Designing a Minibinder Against Cse2/CasB

The target is the Type I-E CRISPR-associated protein Cse2/CasB from Clostridium sp.

Target sequence: MNTESNKPSVYDTMAGILAHMNGPQEKKNIAGHLAAIRNSIGKGYENTAEVWPIIFPLMPAEYLGNGAMTYEEKALLVTLQLYAIGQQGSNKTQGDRSRNFGSSLRNIRGIESAALDRRFNTMLTATTFEEFAYHLRQIFKLAKSKNTFSVNFPALAEDLFWYQKDKDKMVCLRWAREYYRPSLKKDTVSSDE

Starting binder sequence: RDALAEAYAALRRFVEERLGGDDEEAREVLADLARAYQARRRARSSRDSSYDDDDDDGDSSDSSFSEASRLLFDAFRKFWRYWKRNQ

Predicted starting complex, target first:
Amino acid sequence: MNTESNKPSVYDTMAGILAHMNGPQEKKNIAGHLAAIRNSIGKGYENTAEVWPIIFPLMPAEYLGNGAMTYEEKALLVTLQLYAIGQQGSNKTQGDRSRNFGSSLRNIRGIESAALDRRFNTMLTATTFEEFAYHLRQIFKLAKSKNTFSVNFPALAEDLFWYQKDKDKMVCLRWAREYYRPSLKKDTVSSDE
Amino acid sequence: RDALAEAYAALRRFVEERLGGDDEEAREVLADLARAYQARRRARSSRDSSYDDDDDDGDSSDSSFSEASRLLFDAFRKFWRYWKRNQ
């Protein structure tokens, strides 16, 4: 079925990048690397030169484009920016492999969810990946302080890759399905919100 | 400390030590990287020196730096494609 089976998945690539960055040889470097990645937020690729030596050595050759960034490069960079935001003062941003970012946000959705719902819906109406990523980063900054917030970063990177390729916005539908999933049991509305 | 300058110097050294002088493709890749790196450095210096001209010349100065940065970006990725293909 997959006709590009010799091309690494974005999921596996992201998992490998995180394993490398958190490995013993990178232990003293990771804080500086995450700071450089955070400083790349909101800049065009020509102004992100400090992150190039950090991220491109860890990407498969098939991801490296000519000219504009590839969908793979963009997905990995944005995901690393989110990871770096989440690690600022905390390391509890790990996730459930079976779920997506919509479920991550559902876990912090409280009784008074109108503000989070509005931000989530605004993100899903984005018309460019750059607009989508901007809203995603804003939501992430708010969500990272919640005790029940956790993210499967390899799955997130894979979804960001498919978001860019998929004109039907199926990623958005899958995230919305999880975020708005009806409660079959009494949910944890008494979270520390 | 300039992480890009350190990475560039390390890459130059790596290519020169590992691929030798007889590998024409390696020399071409390194030459492209060196040219792009120096062009970007010159374009940044020129942009910084002309900042108090206060002329809005339609991104002419920014266009030069942006183009040099795009060329370096391409050369950097070309190097990593070459290196990974030959591992």

Every structure and binding outcome below was computed, not measured, and any of them may be mistaken.

1. L72A+R77F: a much worse binder, by prediction. The current lead remained the starting design. Both swaps fell on the binder's third helix. There L72 had packed against the target's W52, while R77 had formed a salt bridge with target E73, hydrogen-bonded to the backbone of G65 and G67, and rested on F56. The variant had no reliable modelled placement, so its new contacts are unknown. A likely reason is that phenylalanine cannot replace arginine's charge or its polar bonds.

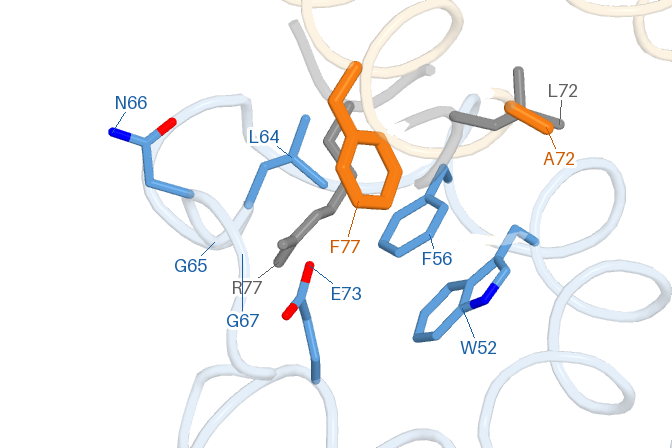
Close-up of R77F and L72A, with the old side chains in gray, the new ones in orange and the target's W52, F56, L64, G65, N66, G67 and E73 in blue. Each close-up shows one of several predicted models, with close polar atoms joined by dashes; the description keeps to bonds found in a majority of the models.

2. Think of R40K+D74E as a large predicted downgrade to binding. The lead was kept. R40, on the binder's second helix, had made only marginal contact with target A49. D74, on the third, had hydrogen-bonded to the backbone of target G67. Both swaps preserved charge, so charge alone does not explain the result. Glutamate's extra length may have suited the space beside G67 poorly, but the variant's position was too uncertain to show it.

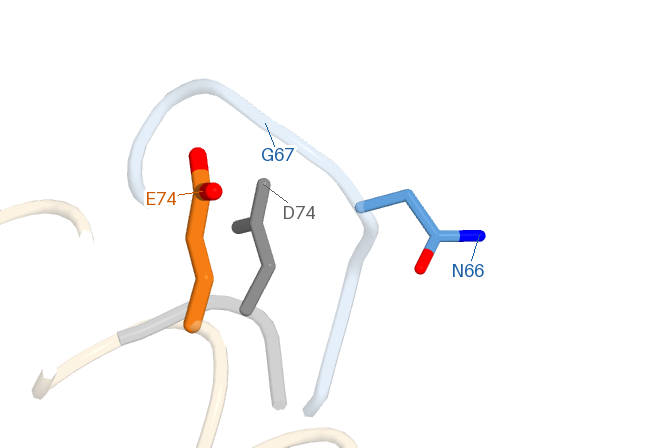
Close-up of D74E beside the target's N66 and G67.

3. Relative to the current lead, L72Y+R77T was predicted to make the interaction with the target much weaker, and the lead stood. Position 72 again faced target W52, this time with a larger aromatic ring in place of leucine. At 77, threonine replaced the arginine that had reached E73 and the loop backbone at G65 and G67. Threonine is short and uncharged, which probably cost the salt bridge, though no dependable pose confirmed this.

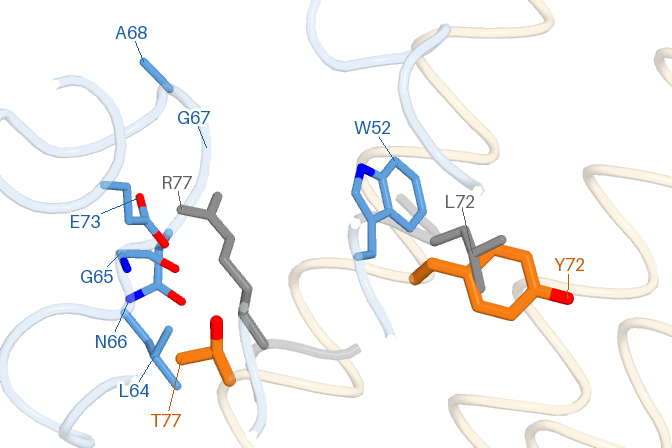
Close-up of R77T and L72Y, laid onto the earlier design's pose, with the target's W52, L64, G65, N66, G67, A68 and E73.

4. Variant S69E+K84F was annotated as strongly affinity-lowering, a prediction that left the lead in place. Both residues lie on the binder's third helix. S69 had packed against target E46. K84, near the helix's end, had hydrogen-bonded to the backbone of P57 and M59 while lying along P57, M59, P60 and A61. The model did not settle on a new arrangement. One plausible cost is glutamate's negative charge near the acidic E46; another swap came with it, so the blame cannot be assigned.

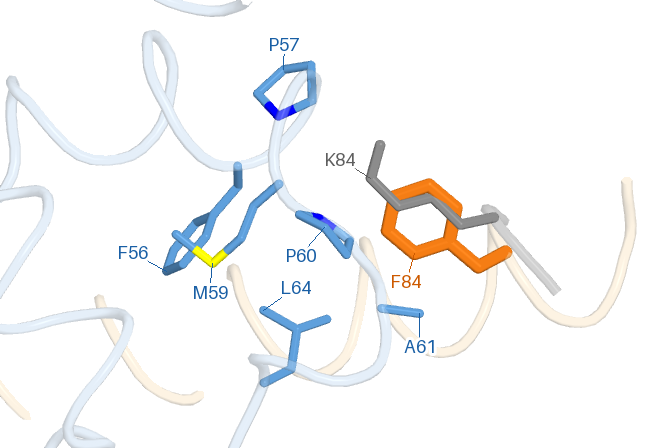
Close-up of K84F with the target's F56, P57, M59, P60, A61 and L64.

5. R40H+R77K: a far worse binder, as predicted, and not carried forward. R40 had little to lose at A49. R77 had much more: its salt bridge with target E73, its bonds to the backbone of G65 and G67, and its packing on F56 and G65. Lysine keeps the positive charge but has fewer hydrogen-bonding groups than arginine, so it may not have sustained the same network. The variant's own contacts could not be read with confidence.

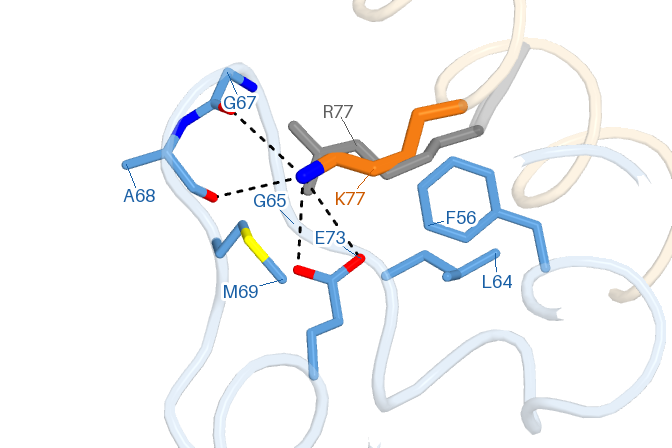
Close-up of R77K with the target's F56, L64, G65, G67, A68, M69 and E73.

6. Think of R70N+K84L as a predicted downgrade to binding, plain rather than large. The lead did not change. R70, on the binder's third helix, had no lasting contact with the target. K84 had combined backbone hydrogen bonds to P57 and M59 with packing over P57, M59, P60 and A61. Leucine could still offer a greasy surface but not those hydrogen bonds, a probable cost. No trustworthy placement was available to test that reading.

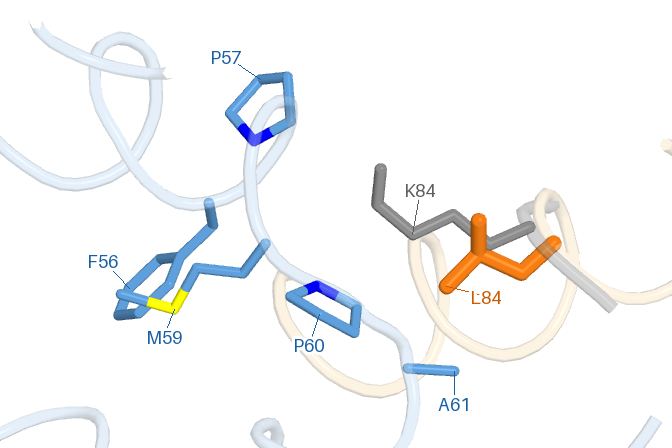
Close-up of K84L with the target's F56, P57, M59, P60 and A61.

7. Relative to the current lead, R70H+R77K was predicted to make the interaction much weaker, so the lead survived. R70 had again been free of steady target contact, whereas R77 had joined target E73 to the G65 and G67 backbone. This was lysine's second appearance at 77, with a different partner swap. The repeat is consistent with lysine being a poor stand-in for arginine there, but neither pair isolates it, and the new pose was unclear.

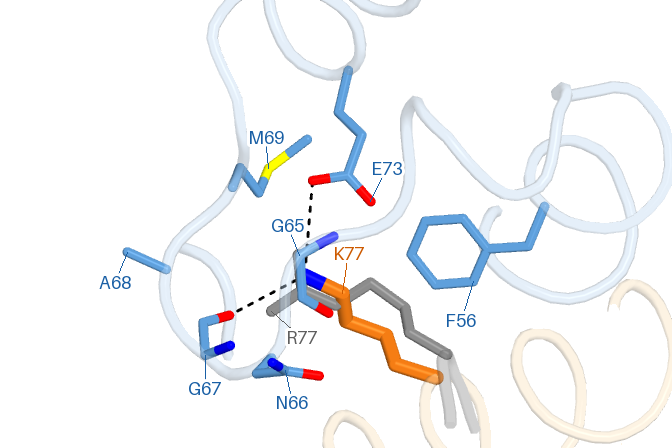
Close-up of R77K with the target's F56, G65, N66, G67, A68, M69 and E73.

8. Variant R77N+R81Y was annotated as strongly affinity-lowering, again a prediction, and was set aside. Two arginines on the binder's third helix were replaced together. R77 had held E73 and the G65 and G67 backbone; R81 had hydrogen-bonded to N66 and to the backbone of L64 and G65, while packing on A61 and L64. Asparagine is polar but short, and tyrosine is uncharged, so much of this polar network was probably lost. The model gave no firm view of what replaced it.

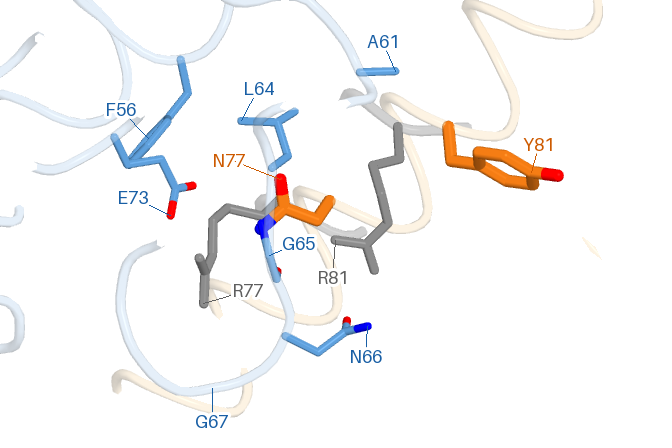
Close-up of R77N and R81Y, laid onto the earlier design's pose, with the target's F56, A61, L64, G65, N66, G67 and E73.

9. F73I+R81E: a far worse binder, according to the prediction, with the lead unchanged. F73, on the binder's third helix, had packed among the target's Y45, W52, F56 and M69. R81 had bonded to N66 and to the backbone of L64 and G65. Isoleucine is smaller than phenylalanine and lacks its ring, while glutamate reverses arginine's charge. Either change could have hurt; the pair cannot separate them, and no settled pose helps.

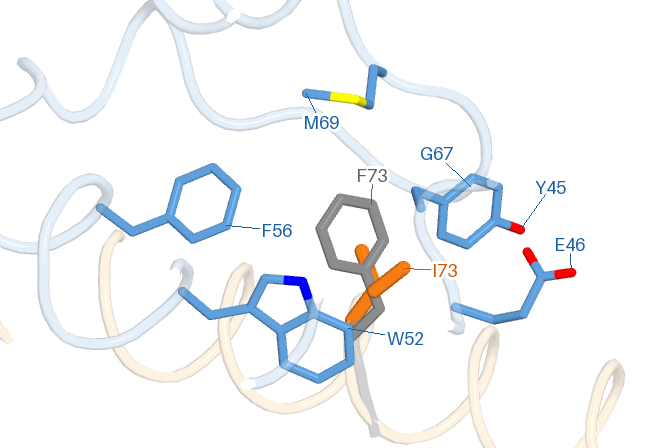
Close-up of F73I, laid onto the earlier design's pose, with the target's Y45, E46, W52, F56, G67 and M69.

10. Think of R40Y+R77Q as a predicted upgrade to binding. It became the current lead. On the binder's second helix, Y40 now packed on target A49, which R40 had only grazed. On the third, Q77 gave up the salt bridge with E73 but kept a hydrogen bond to it, bonded to the backbone of G67 and A68, and packed on F56, L64 and G65. Glutamine's polar side chain probably suited this mixed surface. Contacts from S69 to E46, L72 to W52 and D74 to G67's backbone were lost, so the gain was not uniform.

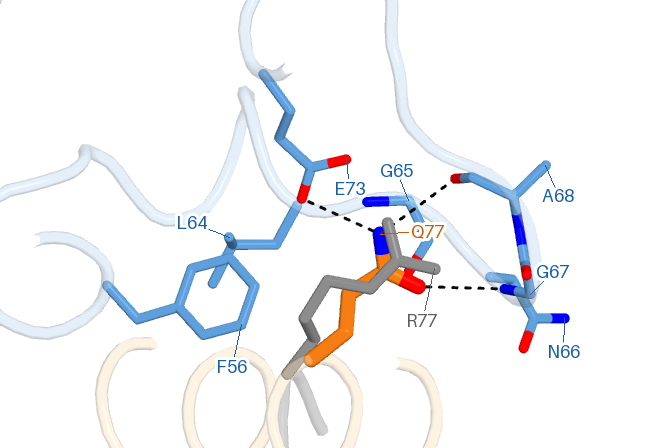
Close-up of R77Q with the target's F56, L64, G65, N66, G67, A68 and E73.

11. Relative to the current lead, R81K+K84E was predicted to make the interaction much weaker, and the lead was retained. R81 had been packing on target L64 and bonding to the backbone of G65. K84 had bonded to the backbone of F56, P57 and M59 and packed on P57, M59, A61 and L64. Glutamate reverses the charge at 84 and cannot donate hydrogen bonds as lysine does, a likely handicap. The variant's contacts were not resolved.

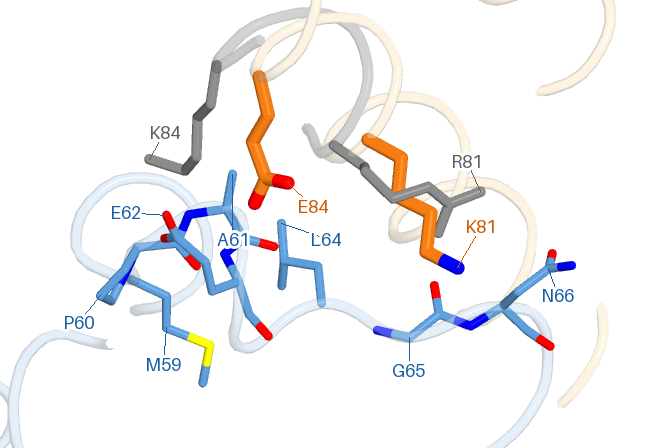
Close-up of K84E and R81K, laid onto the earlier design's pose, with the target's M59, P60, A61, E62, L64, G65 and N66.

12. Variant F73Y+Q77L was annotated as strongly affinity-lowering, by prediction, and did not replace the lead. F73 had packed on the target's Y45, W52, F56, A68, M69 and E73. Q77 had hydrogen-bonded to E73 and to the backbone of G67 and A68. Leucine is close to glutamine in size but cannot form those bonds, which may explain much of the loss. Tyrosine's added hydroxyl may also have mattered, and the uncertain pose leaves this open.

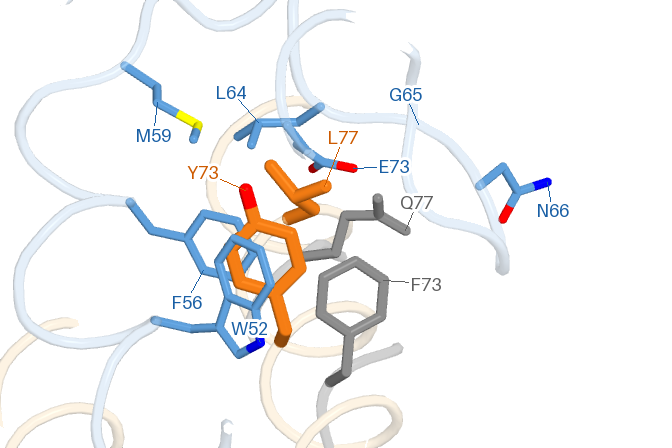
Close-up of F73Y and Q77L, laid onto the earlier design's pose, with the target's W52, F56, M59, L64, G65, N66 and E73.

13. D74Q+W83Y: a better binder, by prediction, and the new current lead. Both swaps were on the binder's third helix. Q74 packed on target G67 just as D74 had, and position 83 had no steady target contact before or after. Elsewhere, the binder's R44 gained a salt bridge with target E50, while Q77 lost its packing on F56 and L64. The direct contacts of the swapped residues therefore do not explain the improvement.

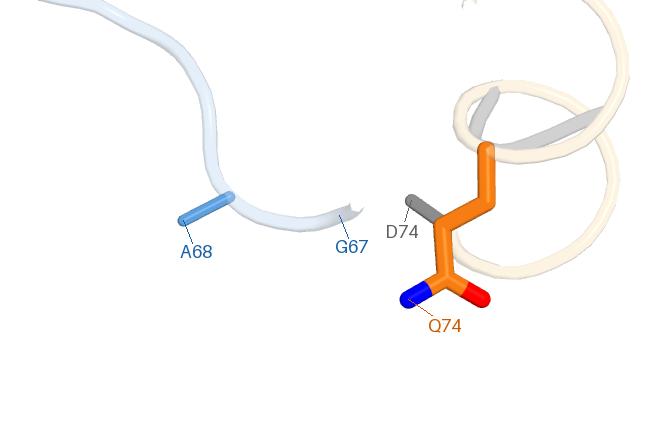
Close-up of D74Q with the target's G67 and A68.

14. Think of A3I+F73M as another predicted upgrade to binding; it took over as the lead. On the binder's first helix, A3 had touched nothing steadily, but I3 packed on target I54. On the third, M73 kept F73's packing on W52, F56 and M69, gave up Y45 and E73, and added G67 and A68. S69 also regained E46, now with a hydrogen bond to its backbone. The larger nonpolar side chain at 3 plausibly helped, though its share cannot be separated from that of M73.

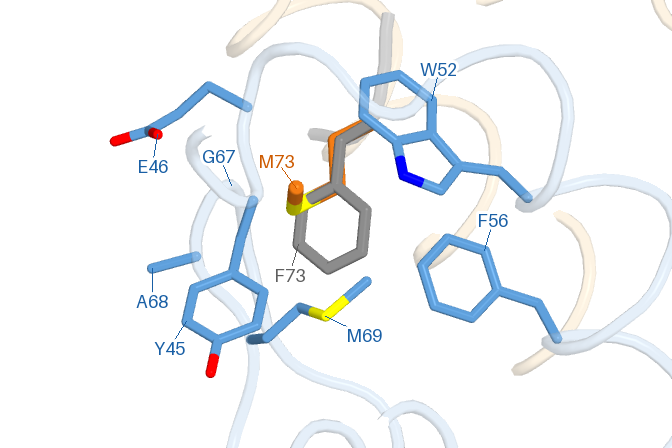
Close-up of F73M with the target's Y45, E46, W52, F56, G67, A68 and M69.

15. Relative to the current lead, Q74N+W80Q was predicted to make the interaction much weaker, and it was rejected. This time the variant's contacts were visible. N74 bonded to the backbone of target G67 but lost Q74's bond to the N66 side chain. Q80 still packed on F56 and P57, as W80 had. Replacing a large aromatic side chain with a smaller polar one probably weakened that nonpolar contact, although the paired swap keeps this uncertain.

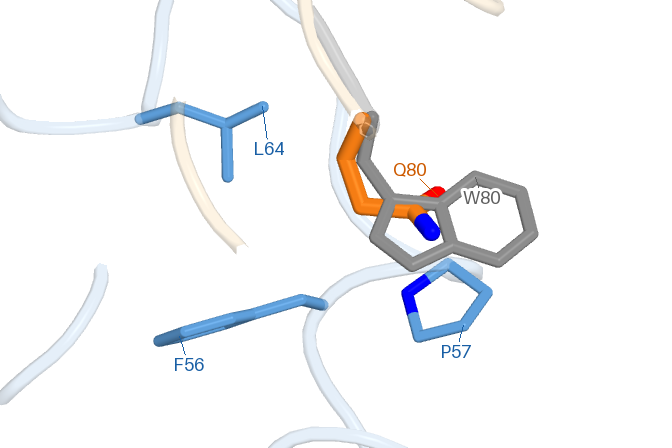
Close-up of W80Q with the target's F56, P57 and L64.

The overall best was design 14, predicted to bind far better than the starting design. It carries A3I, R40Y, F73M, D74Q, R77Q and W83Y.

Final binder sequence: RDILAEAYAALRRFVEERLGGDDEEAREVLADLARAYQAYRRARSSRDSSYDDDDDDGDSSDSSFSEASRLLMQAFQKFWRYYKRNQ

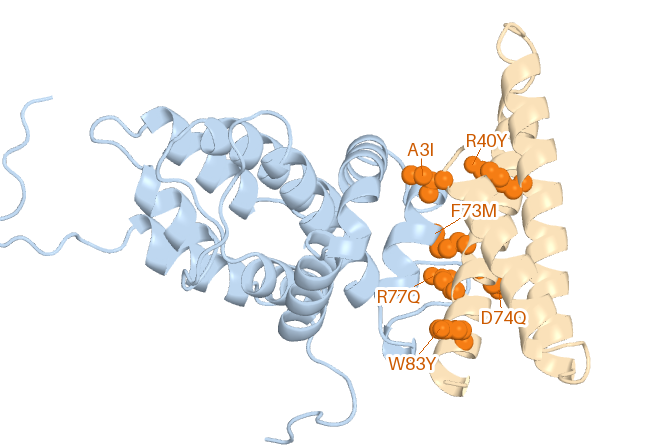
The whole final complex, with the target in pale blue, the binder in pale orange and the side chains that differ from the start as orange spheres.

What this target wants from a binder

The predictions favor a third helix that pairs nonpolar packing with hydrogen bonds to the target's loop. Position 73 needs a large, flexible nonpolar side chain over W52, F56 and M69: methionine served in the final design and phenylalanine before it, while pairs containing isoleucine or tyrosine failed. Leucine at 72 and tryptophan at 80 are worth keeping. Position 77 needs a long polar side chain that reaches E73 and the nearby backbone. Glutamine was favored, arginine was workable, and pairs with lysine, asparagine, threonine, phenylalanine or leucine all fared worse.

Arginine at 81 and lysine at 84 are best kept, since every pair that altered either was predicted to lose, including those that introduced glutamate. At 74, glutamine appeared in the improved designs, while glutamate and asparagine appeared in failed pairs. On the other helices, isoleucine at 3 and tyrosine at 40 added packing on I54 and A49. Because every design changed two residues, these are preferences to test, not proven effects of single swaps.